Substitutions in a minibinder against an Rrf2 family regulator

The binder covered a largely helical surface of an Rrf2 family transcriptional regulator from Rhodospirillales, a hydrophobic strip with charged residues at both ends. All structures and changes in binding described here were computed, and none was checked by experiment.

Target sequence: MRVSSKGRYAVAAIVFLAKRGVKTPLSLRQIADFQAISLSYLEQLFSKLRAAGIVKSIRGPGGGYILSRSPNKILISDIISAVEDPIPERKLNKTDTNVLWEALGNQIFGFLRSISVEDICEQRIETTETAVYDNSSSFAIAR

Starting binder, 85 residues: GDDEKEARLREILAVMAIMFKLQKLAAKQNYNRAQRDAREALEAGGEDPEERAERIIRDAKEQIARDYARLVATSAFILYQHFNN

Backbone model:
Amino acid sequence: MRVSSKGRYAVAAIVFLAKRGVKTPLSLRQIADFQAISLSYLEQLFSKLRAAGIVKSIRGPGGGYILSRSPNKILISDIISAVEDPIPERKLNKTDTNVLWEALGNQIFGFLRSISVEDICEQRIETTETAVYDNSSSFAIAR
Amino acid sequence: GDDEKEARLREILAVMAIMFKLQKLAAKQNYNRAQRDAREALEAGGEDPEERAERIIRDAKEQIARDYARLVATSAFILYQHFNN
């Protein structure tokens, strides 16, 4: 699995669209200005996002892009898959190292599959606080 | 050498700890989303909303169990390769 700057910028752009309202088109210039990236780079990302059905274009004055579906139906893995090169299914010779790194990548992608754009917008991604909270009323600390 | 094999095992175990933590976090995210979706199904009504809500929860639990079983099997395979190579 590969998550490059393409993935990071694509996720940020989609989250920005979602926060501005799912029915309000934003031009690529508006998004590029807020993300501090070049318009041409953003055009490349949105071409792929549109081809993947994550966004759709609205023509005419006041046009731009909107999300194709509700933010809770857009997974971070969907965005990454749309803009990153595909990772071929296990076609390499299986060494200890290759198997381990492939397994880690699959697990990372599985975690990204558990997160929607809405989860980001609503700040629903907690890593440590929930575990500590559940354990704070119990003394099974050694585990 | 034995030192190299021991160092490799420590690396494998450290990466596995990360993989299991990611599975736990994903399971929590997936279950929380299923609970929200089930609540929305109950509130939206329509045909048999209680059955739809129950199915949403059941499907999420089953997928979490399948994902965990897959991770365990993959981990066992990695350890098997290490000790037999």
């Amino acid at each position: 699995m590969r998550v490059s700057s393409k993935g990071r910028y694509a996720v940020a752009a989609i989250v920005f669209l979602a926060k501005r309202g799912v029915k309000t088109p934003l031009s690529l210039r508006q998004i590029a200005d807020f993300q501090a990236i070049s318009l041409s780079y953003l055009e490349q990302l949105f071409s792929k996002l549109r081809a993947a059905g994550i966004v759709k274009s609205i023509r005419g004055p006041g046009g731009g892009y909107i999300l194709s579906r509700s933010p809770n139906k857009i997974l971070i893995s969907d965005i990454i898959s749309a803009v990153e090169d595909p990772i071929p299914e296990r076609k390499l010779n299986k060494t200890d190292t290759n198997v381990l790194w492939e397994a880690l990548g699959n697990q990372i992608f599985g975690f990204l599959r558990s997160i929607s754009v809405e989860d980001i917008c609503e700040q629903r991604i907690e890593t440590t606080e929930t575990a500590v909270y559940d354990n704070s009323s119990s003394f099974a600390i050694a585990r | 050498g034995d030192d190299e094999k021991e160092a490799r095992l420590r690396e494998i175990l450290a990466v596995m700890a990360i993989m299991f933590k990611l599975q736990k976090l994903a399971a929590k995210q997936n279950y929380n989303r299923a609970q929200r979706d089930a609540r929305e199904a109950l509130e939206a009504g329509g045909e048999d909303p209680e059955e739809r809500a129950e199915r949403i929860i059941r499907d999420a639990k089953e997928q979490i169990a399948r994902d965990y079983a897959r991770l365990v099997a993959t981990s066992a395979f990695i350890l098997y390769q290490h000790f037999n190579n």

The strip comprised the target's Val99, Leu100, Ala103, Leu104, Ile108 and Phe111, together with the polar Gln107. Asp96 lay at one end, and Ser114, Asp119 and Arg124 at the other. The binder's first helix ran along it from Arg8 to Arg36, while the second contributed Leu71, Phe77 and Ile78. Each mutant was compared with the template, the best design up to that point. Substitutions always refer to the binder.

(1) L22V + R36E was strongly disfavored by the calculation, and no reliable complex was obtained. On the first helix, Leu22 had rested against the target's Gln107, Ile108 and Phe111, and Arg36 had formed a salt bridge with target Asp119. Valine has less reach and glutamate could repel Asp119, so either might have been responsible.

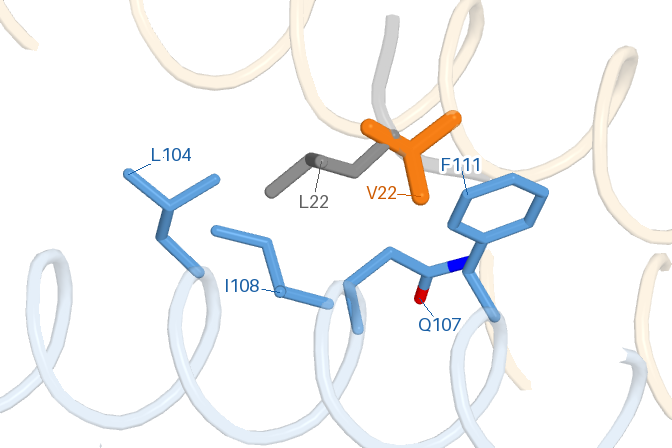
L22V beside target Leu104, Gln107, Ile108 and Phe111, with the old side chain gray, the new one orange and target residues blue. Throughout, dashed lines are the polar contacts of just the one model drawn; the description keeps to bonds found in a majority of the models.

(2) E11S + L22M was predicted to weaken binding greatly, again leaving the binder's placement uncertain. Glu11, on the first helix, had only grazed the target's Trp101. Flexible methionine may have filled the Leu22 site less well, although a cost from serine, which is a poor helix former, was also possible.

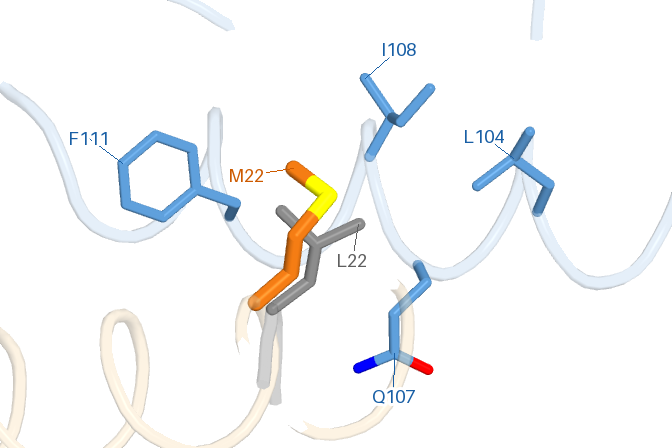
L22M with target Leu104, Gln107, Ile108 and Phe111.

(3) With E11Y + R33E, predicted affinity decreased sharply and no dependable binding mode emerged. The binder's Arg33 had hydrogen-bonded to the backbone of target Ser114 and paired with Asp119. Glutamate could replace neither interaction, which offered a likelier explanation than the peripheral tyrosine.

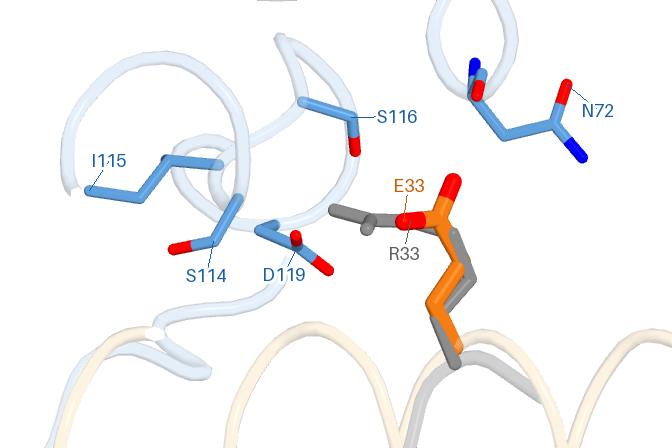
R33E, laid onto the earlier design's pose, near target Ser114, Ser116 and Asp119.

(4) R10E + Q81I was predicted to improve binding and became the template. Position 10 had no stable target contact in either form. On the second helix, Gln81 had skimmed the target's Lys94, Asp96 and Val99, whereas Ile81 packed against Thr95 and Asp96. The binder's Ile12 also gained contact with Asp96 and Leu100, and His82 a hydrogen bond to Asp96, suggesting that this whole end had become better seated.

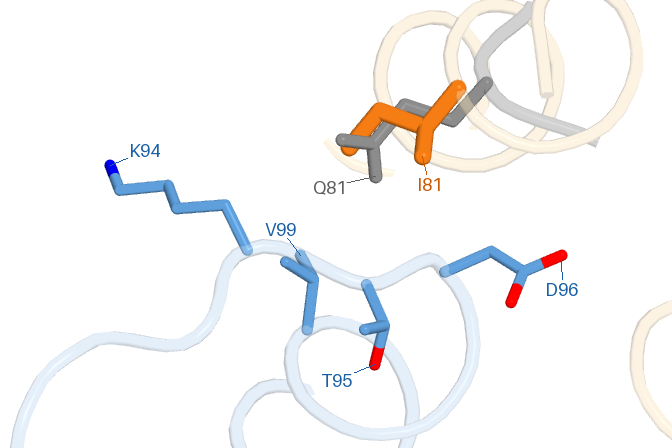
Q81I with target Lys94, Thr95, Asp96 and Val99.

(5) The calculation favored Q29N + F77R, and both substitutions were carried forward. The shorter Asn29 kept the glutamine's packing on target Ser114 and added a hydrogen bond to it. Arg77 largely gave up the phenylalanine's contact with target Val99, and binder Leu25 lost touch with Thr127. The new bond may have outweighed those losses, but the substitutions were not tested separately.

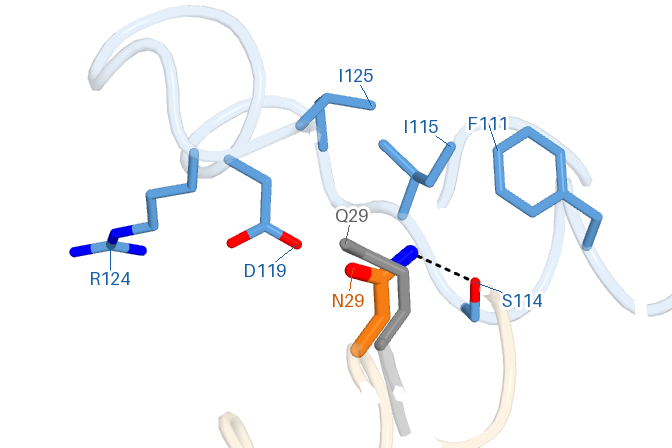
Q29N with target Phe111, Ser114, Asp119 and Arg124.

(6) L71S + I81A was predicted to impair binding. Ser71 exchanged leucine's packing on target Gln107 for a hydrogen bond, and Ala81 scarcely reached Asp96. The contacts that binder Ile12 and His82 had gained alongside Ile81 disappeared, although Leu25 picked up target Glu126. Bulk at position 81 therefore seemed to support its neighbors.

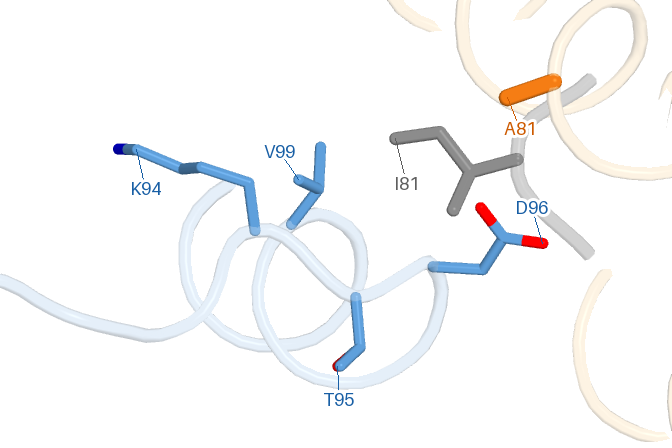
I81A with target Lys94, Thr95, Asp96 and Val99.

(7) Predicted affinity decreased with I12L + L71V. Leu12 met the same target residues as isoleucine, Asp96 and Leu100, but Val71 nearly lost contact with Gln107. The shortened side chain on the second helix was the more apparent cause.

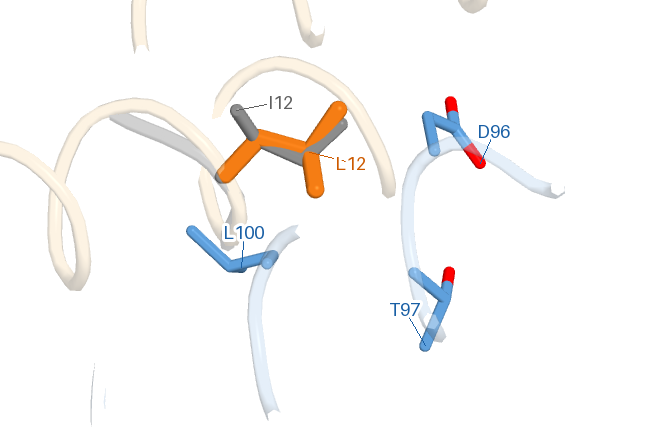
I12L near target Asp96, Thr97 and Leu100, with the old binder laid onto the new pose.

(8) N30K + R52E was predicted to be tolerated, with essentially no change, and the template was retained. Lys30 lay against target Ser114 as asparagine had, and position 52 on the second helix stayed clear of the target. Neither new charge found a partner across the interface.

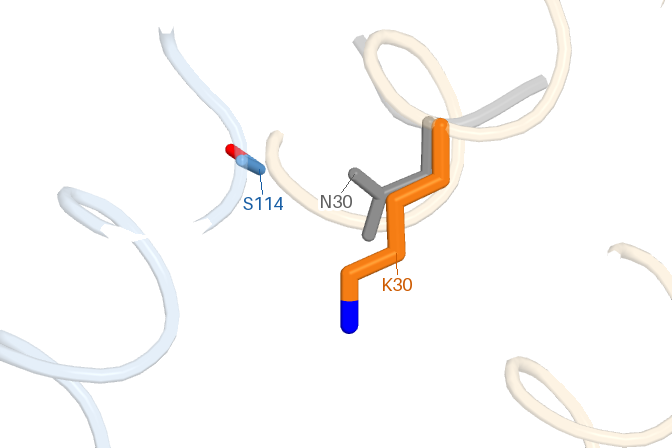
N30K beside target Ser114.

(9) L22Y + R36I was predicted to be highly damaging. Tyr22 still contacted the target's Gln107, Ile108 and Phe111, but Ile36 lost the salt bridge to Asp119 and only brushed Arg124. Relieving the like-charge approach to Arg124 evidently did not rescue the mutant. The missing bridge was a plausible cause, though the aromatic ring might also have fitted poorly.

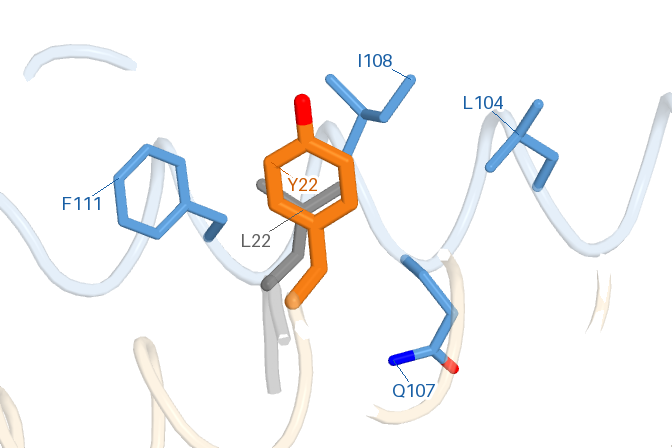
L22Y with target Leu104, Gln107, Ile108 and Phe111.

(10) L71E + R77T was disfavored by the calculation. Glu71 both packed on and hydrogen-bonded to target Gln107, while Thr77 lost arginine's faint contacts with Lys94 and Val99. The binder also shifted on the target, which complicated interpretation. As with serine, a new hydrogen bond from position 71 came with no overall gain.

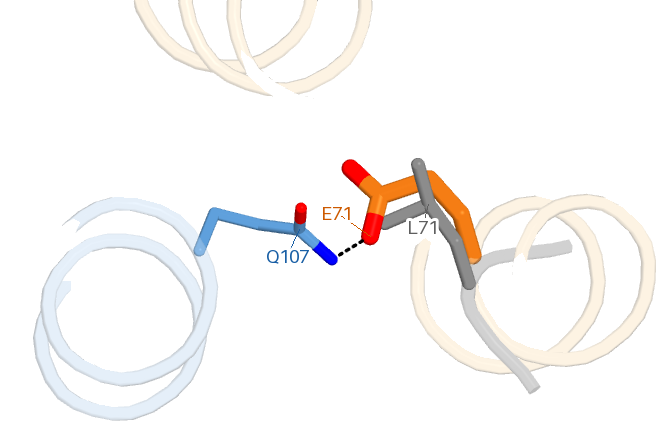
L71E beside target Gln107.

(11) R8K + L22W was predicted to weaken binding. In the template, Arg8 only lightly touched the target's Asp96 and Thr97, and lysine formed a salt bridge to the first and a hydrogen bond to the second. Trp22, however, kept Ile108 and Phe111 while losing Gln107. A poor fit of the large indole may have outweighed the polar gains.

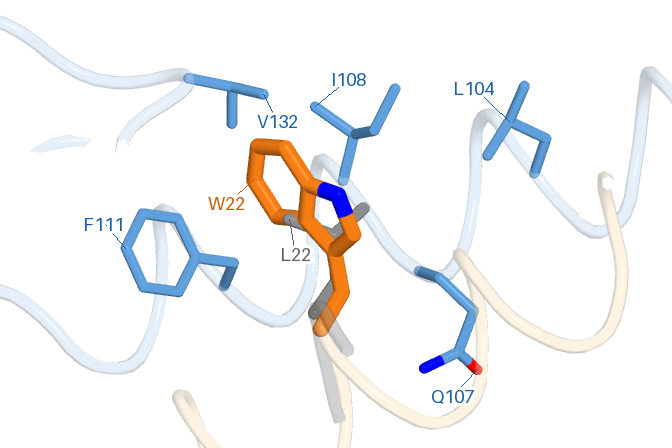
L22W with target Leu104, Gln107, Ile108, Phe111 and Val132.

(12) For M19Q + A26L, predicted affinity decreased steeply, and the complex could not be modelled with confidence. Met19 had covered the target's Ala103, Leu104 and Gln107, and Ala26 had just reached Gly110, Phe111 and Ser114. Glutamine may have been too polar for the middle of the strip, or leucine too large for the space beside Phe111.

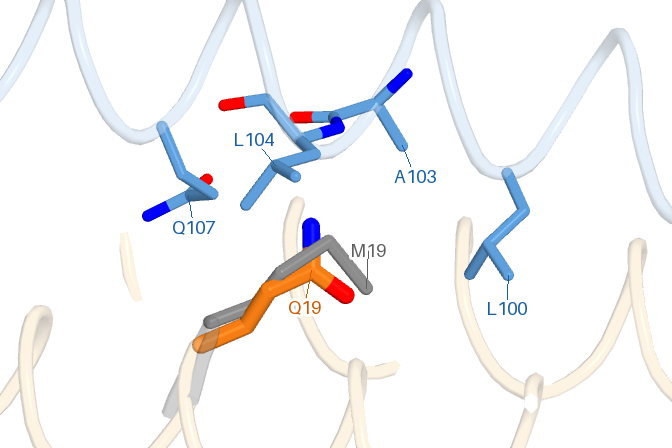
M19Q, laid onto the earlier design's pose, with target Leu100, Ala103, Leu104 and Gln107.

(13) L22I + I64Q left predicted affinity about the same and was not adopted. Ile22 held the target's Gln107 and Phe111 but not Ile108, and binder Val15 lost Leu104. Position 64, on the second helix, made no lasting target contact before or after. An aliphatic side chain of leucine's size thus appeared acceptable at position 22, even with somewhat different packing.

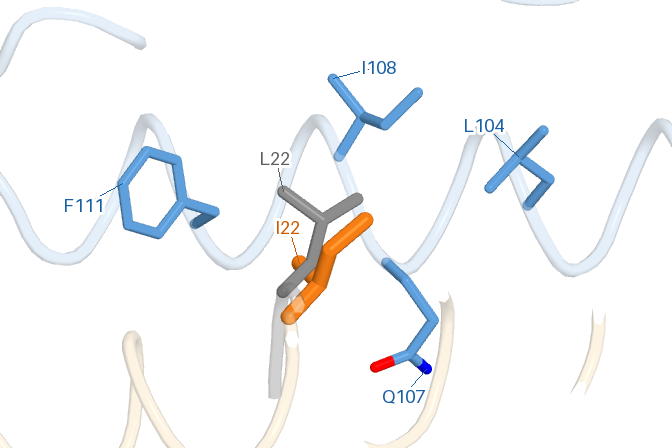
L22I with target Leu104, Gln107, Ile108 and Phe111.

(14) N29H + R33Q was predicted to impair binding. His29 packed on the target's Ser114 and Ile125 but lacked asparagine's hydrogen bond. Gln33 lost both the bond to the Ser114 backbone and the salt bridge to Asp119, retaining only glancing contact with Asp119 and Asn72. Extra packing apparently could not replace these polar interactions.

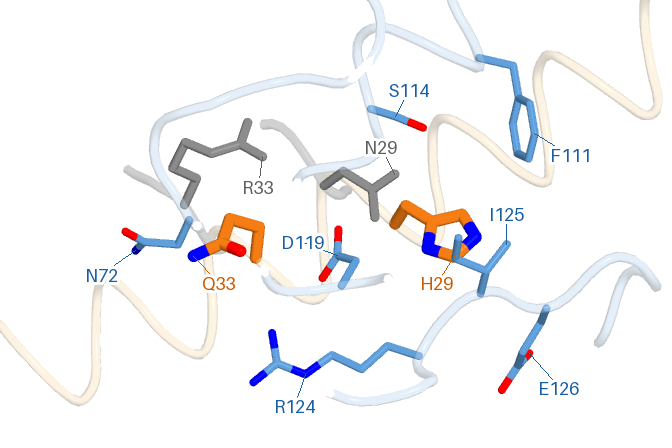
N29H + R33Q with target Asn72, Ser114, Asp119 and Ile125.

(15) G1S + E11Q was predicted to be advantageous and became the new template. Neither the N-terminal residue nor position 11 engaged the target consistently, before or after substitution. One negative charge was removed, but the contacts did not explain the gain.

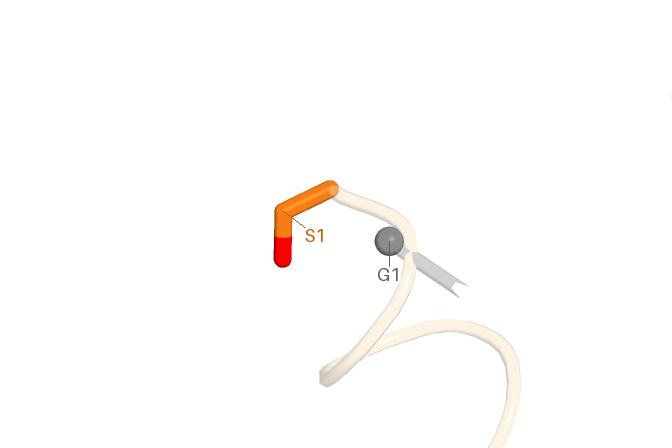
G1S, with no target residue close enough to be drawn.

(16) The calculation strongly disfavored K28M + R33Y. On the first helix, Met28 kept lysine's packing on target Glu126 but could not form its salt bridge, and Tyr33 lost arginine's bonds to Ser114 and Asp119. New contacts from binder Lys21, Ala26 and Tyr31 to target Glu129, Phe111 and Tyr133, respectively, did not compensate. Removing two salt bridges together probably accounted for the large effect.

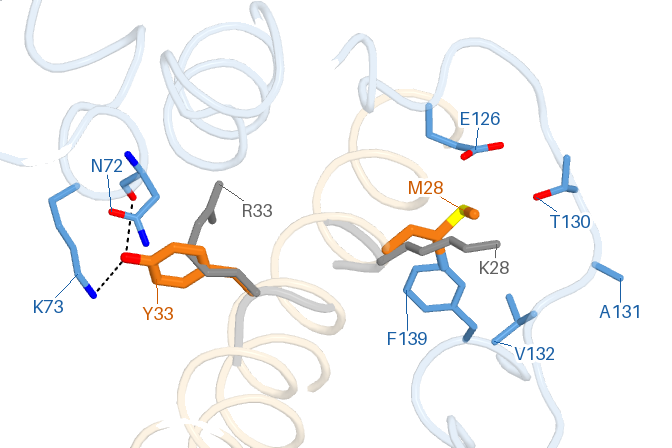
K28M + R33Y with target residues including Asn72, Lys73, Glu126 and Val132.

(17) V15A + I81V was predicted to weaken binding. Ala15 kept the target's Leu100 but lost Leu104, and Val81 kept Asp96 but lost Thr95. As with Ala81, binder Ile12 came away from Asp96 and Leu100. Arg8 gained a hydrogen bond to target Thr97 and Arg77 was no longer near the like charge of Lys94, but the thinner packing seemed to matter more.

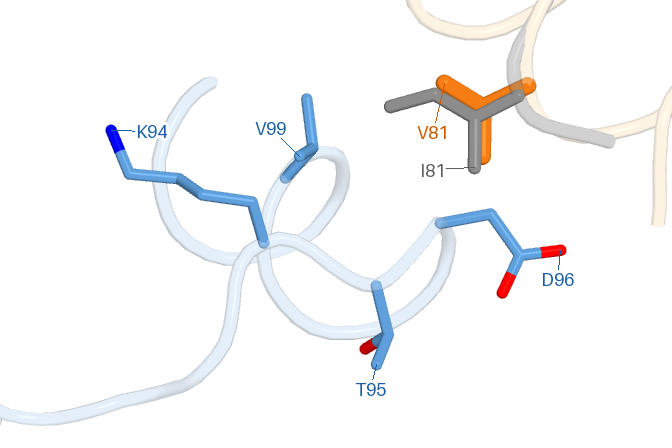
I81V with target Lys94, Thr95, Asp96 and Val99.

(18) With K24V + H82Y, predicted affinity decreased. Val24 made slight contact with the target's Ala131 and Ile141, where lysine had made no persistent contact. Tyr82 still lay against target Asp96 but lacked histidine's hydrogen bond. That loss was the likeliest cause, since binder Ala26 gained packing on Phe111 and Arg77 again lost its approach to Lys94.

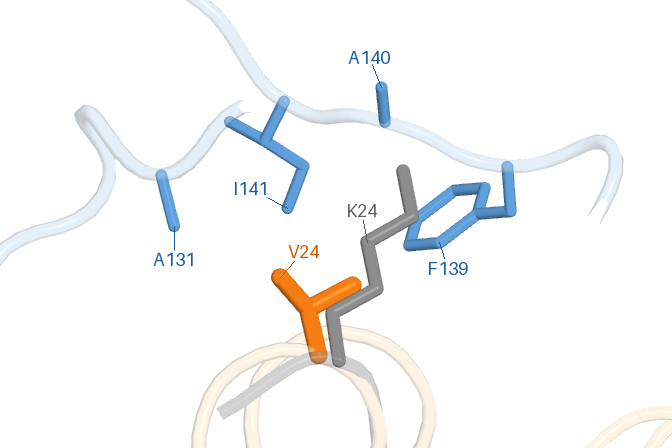
K24V with target Ala131, Phe139, Ala140 and Ile141.

The best design overall was mutant 15, which carried G1S + R10E + E11Q + Q29N + F77R + Q81I. Its interface was modelled with confidence, and it was predicted to bind far better than the starting binder.

Final binder: SDDEKEARLEQILAVMAIMFKLQKLAAKNNYNRAQRDAREALEAGGEDPEERAERIIRDAKEQIARDYARLVATSARILYIHFNN

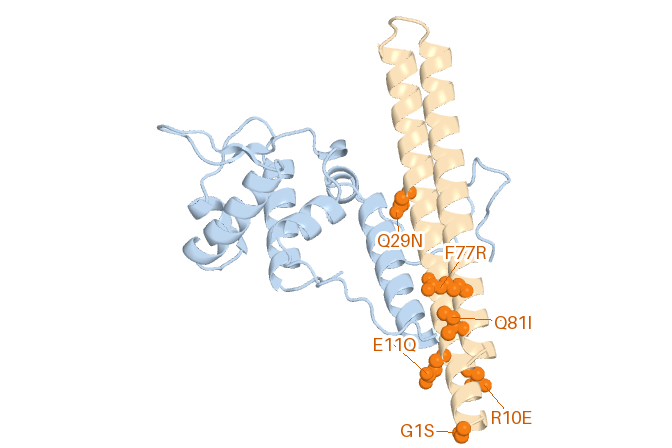
The final complex, with the target pale blue, the binder pale orange and side chains that differ from the start as orange spheres.

Because substitutions came in pairs, preferences at single positions remained inferences. Along the target's strip from Val99 to Phe111, the predictions favored nonpolar binder residues: Ile12, Val15, Met19, Leu22, Leu25, Leu71 and Ile78. Position 22 appeared to need leucine or isoleucine, since mutants with valine, methionine or an aromatic residue there all fared worse. At the end formed by target Asp96, the favored arrangement combined the bulk of Ile81 with a hydrogen bond from His82 and a salt bridge from Arg8. At the other end, it placed Asn29 on target Ser114, Arg33 and Arg36 on Asp119, and Lys28 on Glu126.

The calculations argued against replacing either arginine facing Asp119, shrinking positions 15 or 81, exchanging Leu71 for a smaller or polar residue, and combining a polar residue at 19 with bulk at 26. Overall, they favored well-fitted aliphatic side chains in the middle of this surface, with positive charges and hydrogen-bond donors meeting the target's acidic residues at both ends.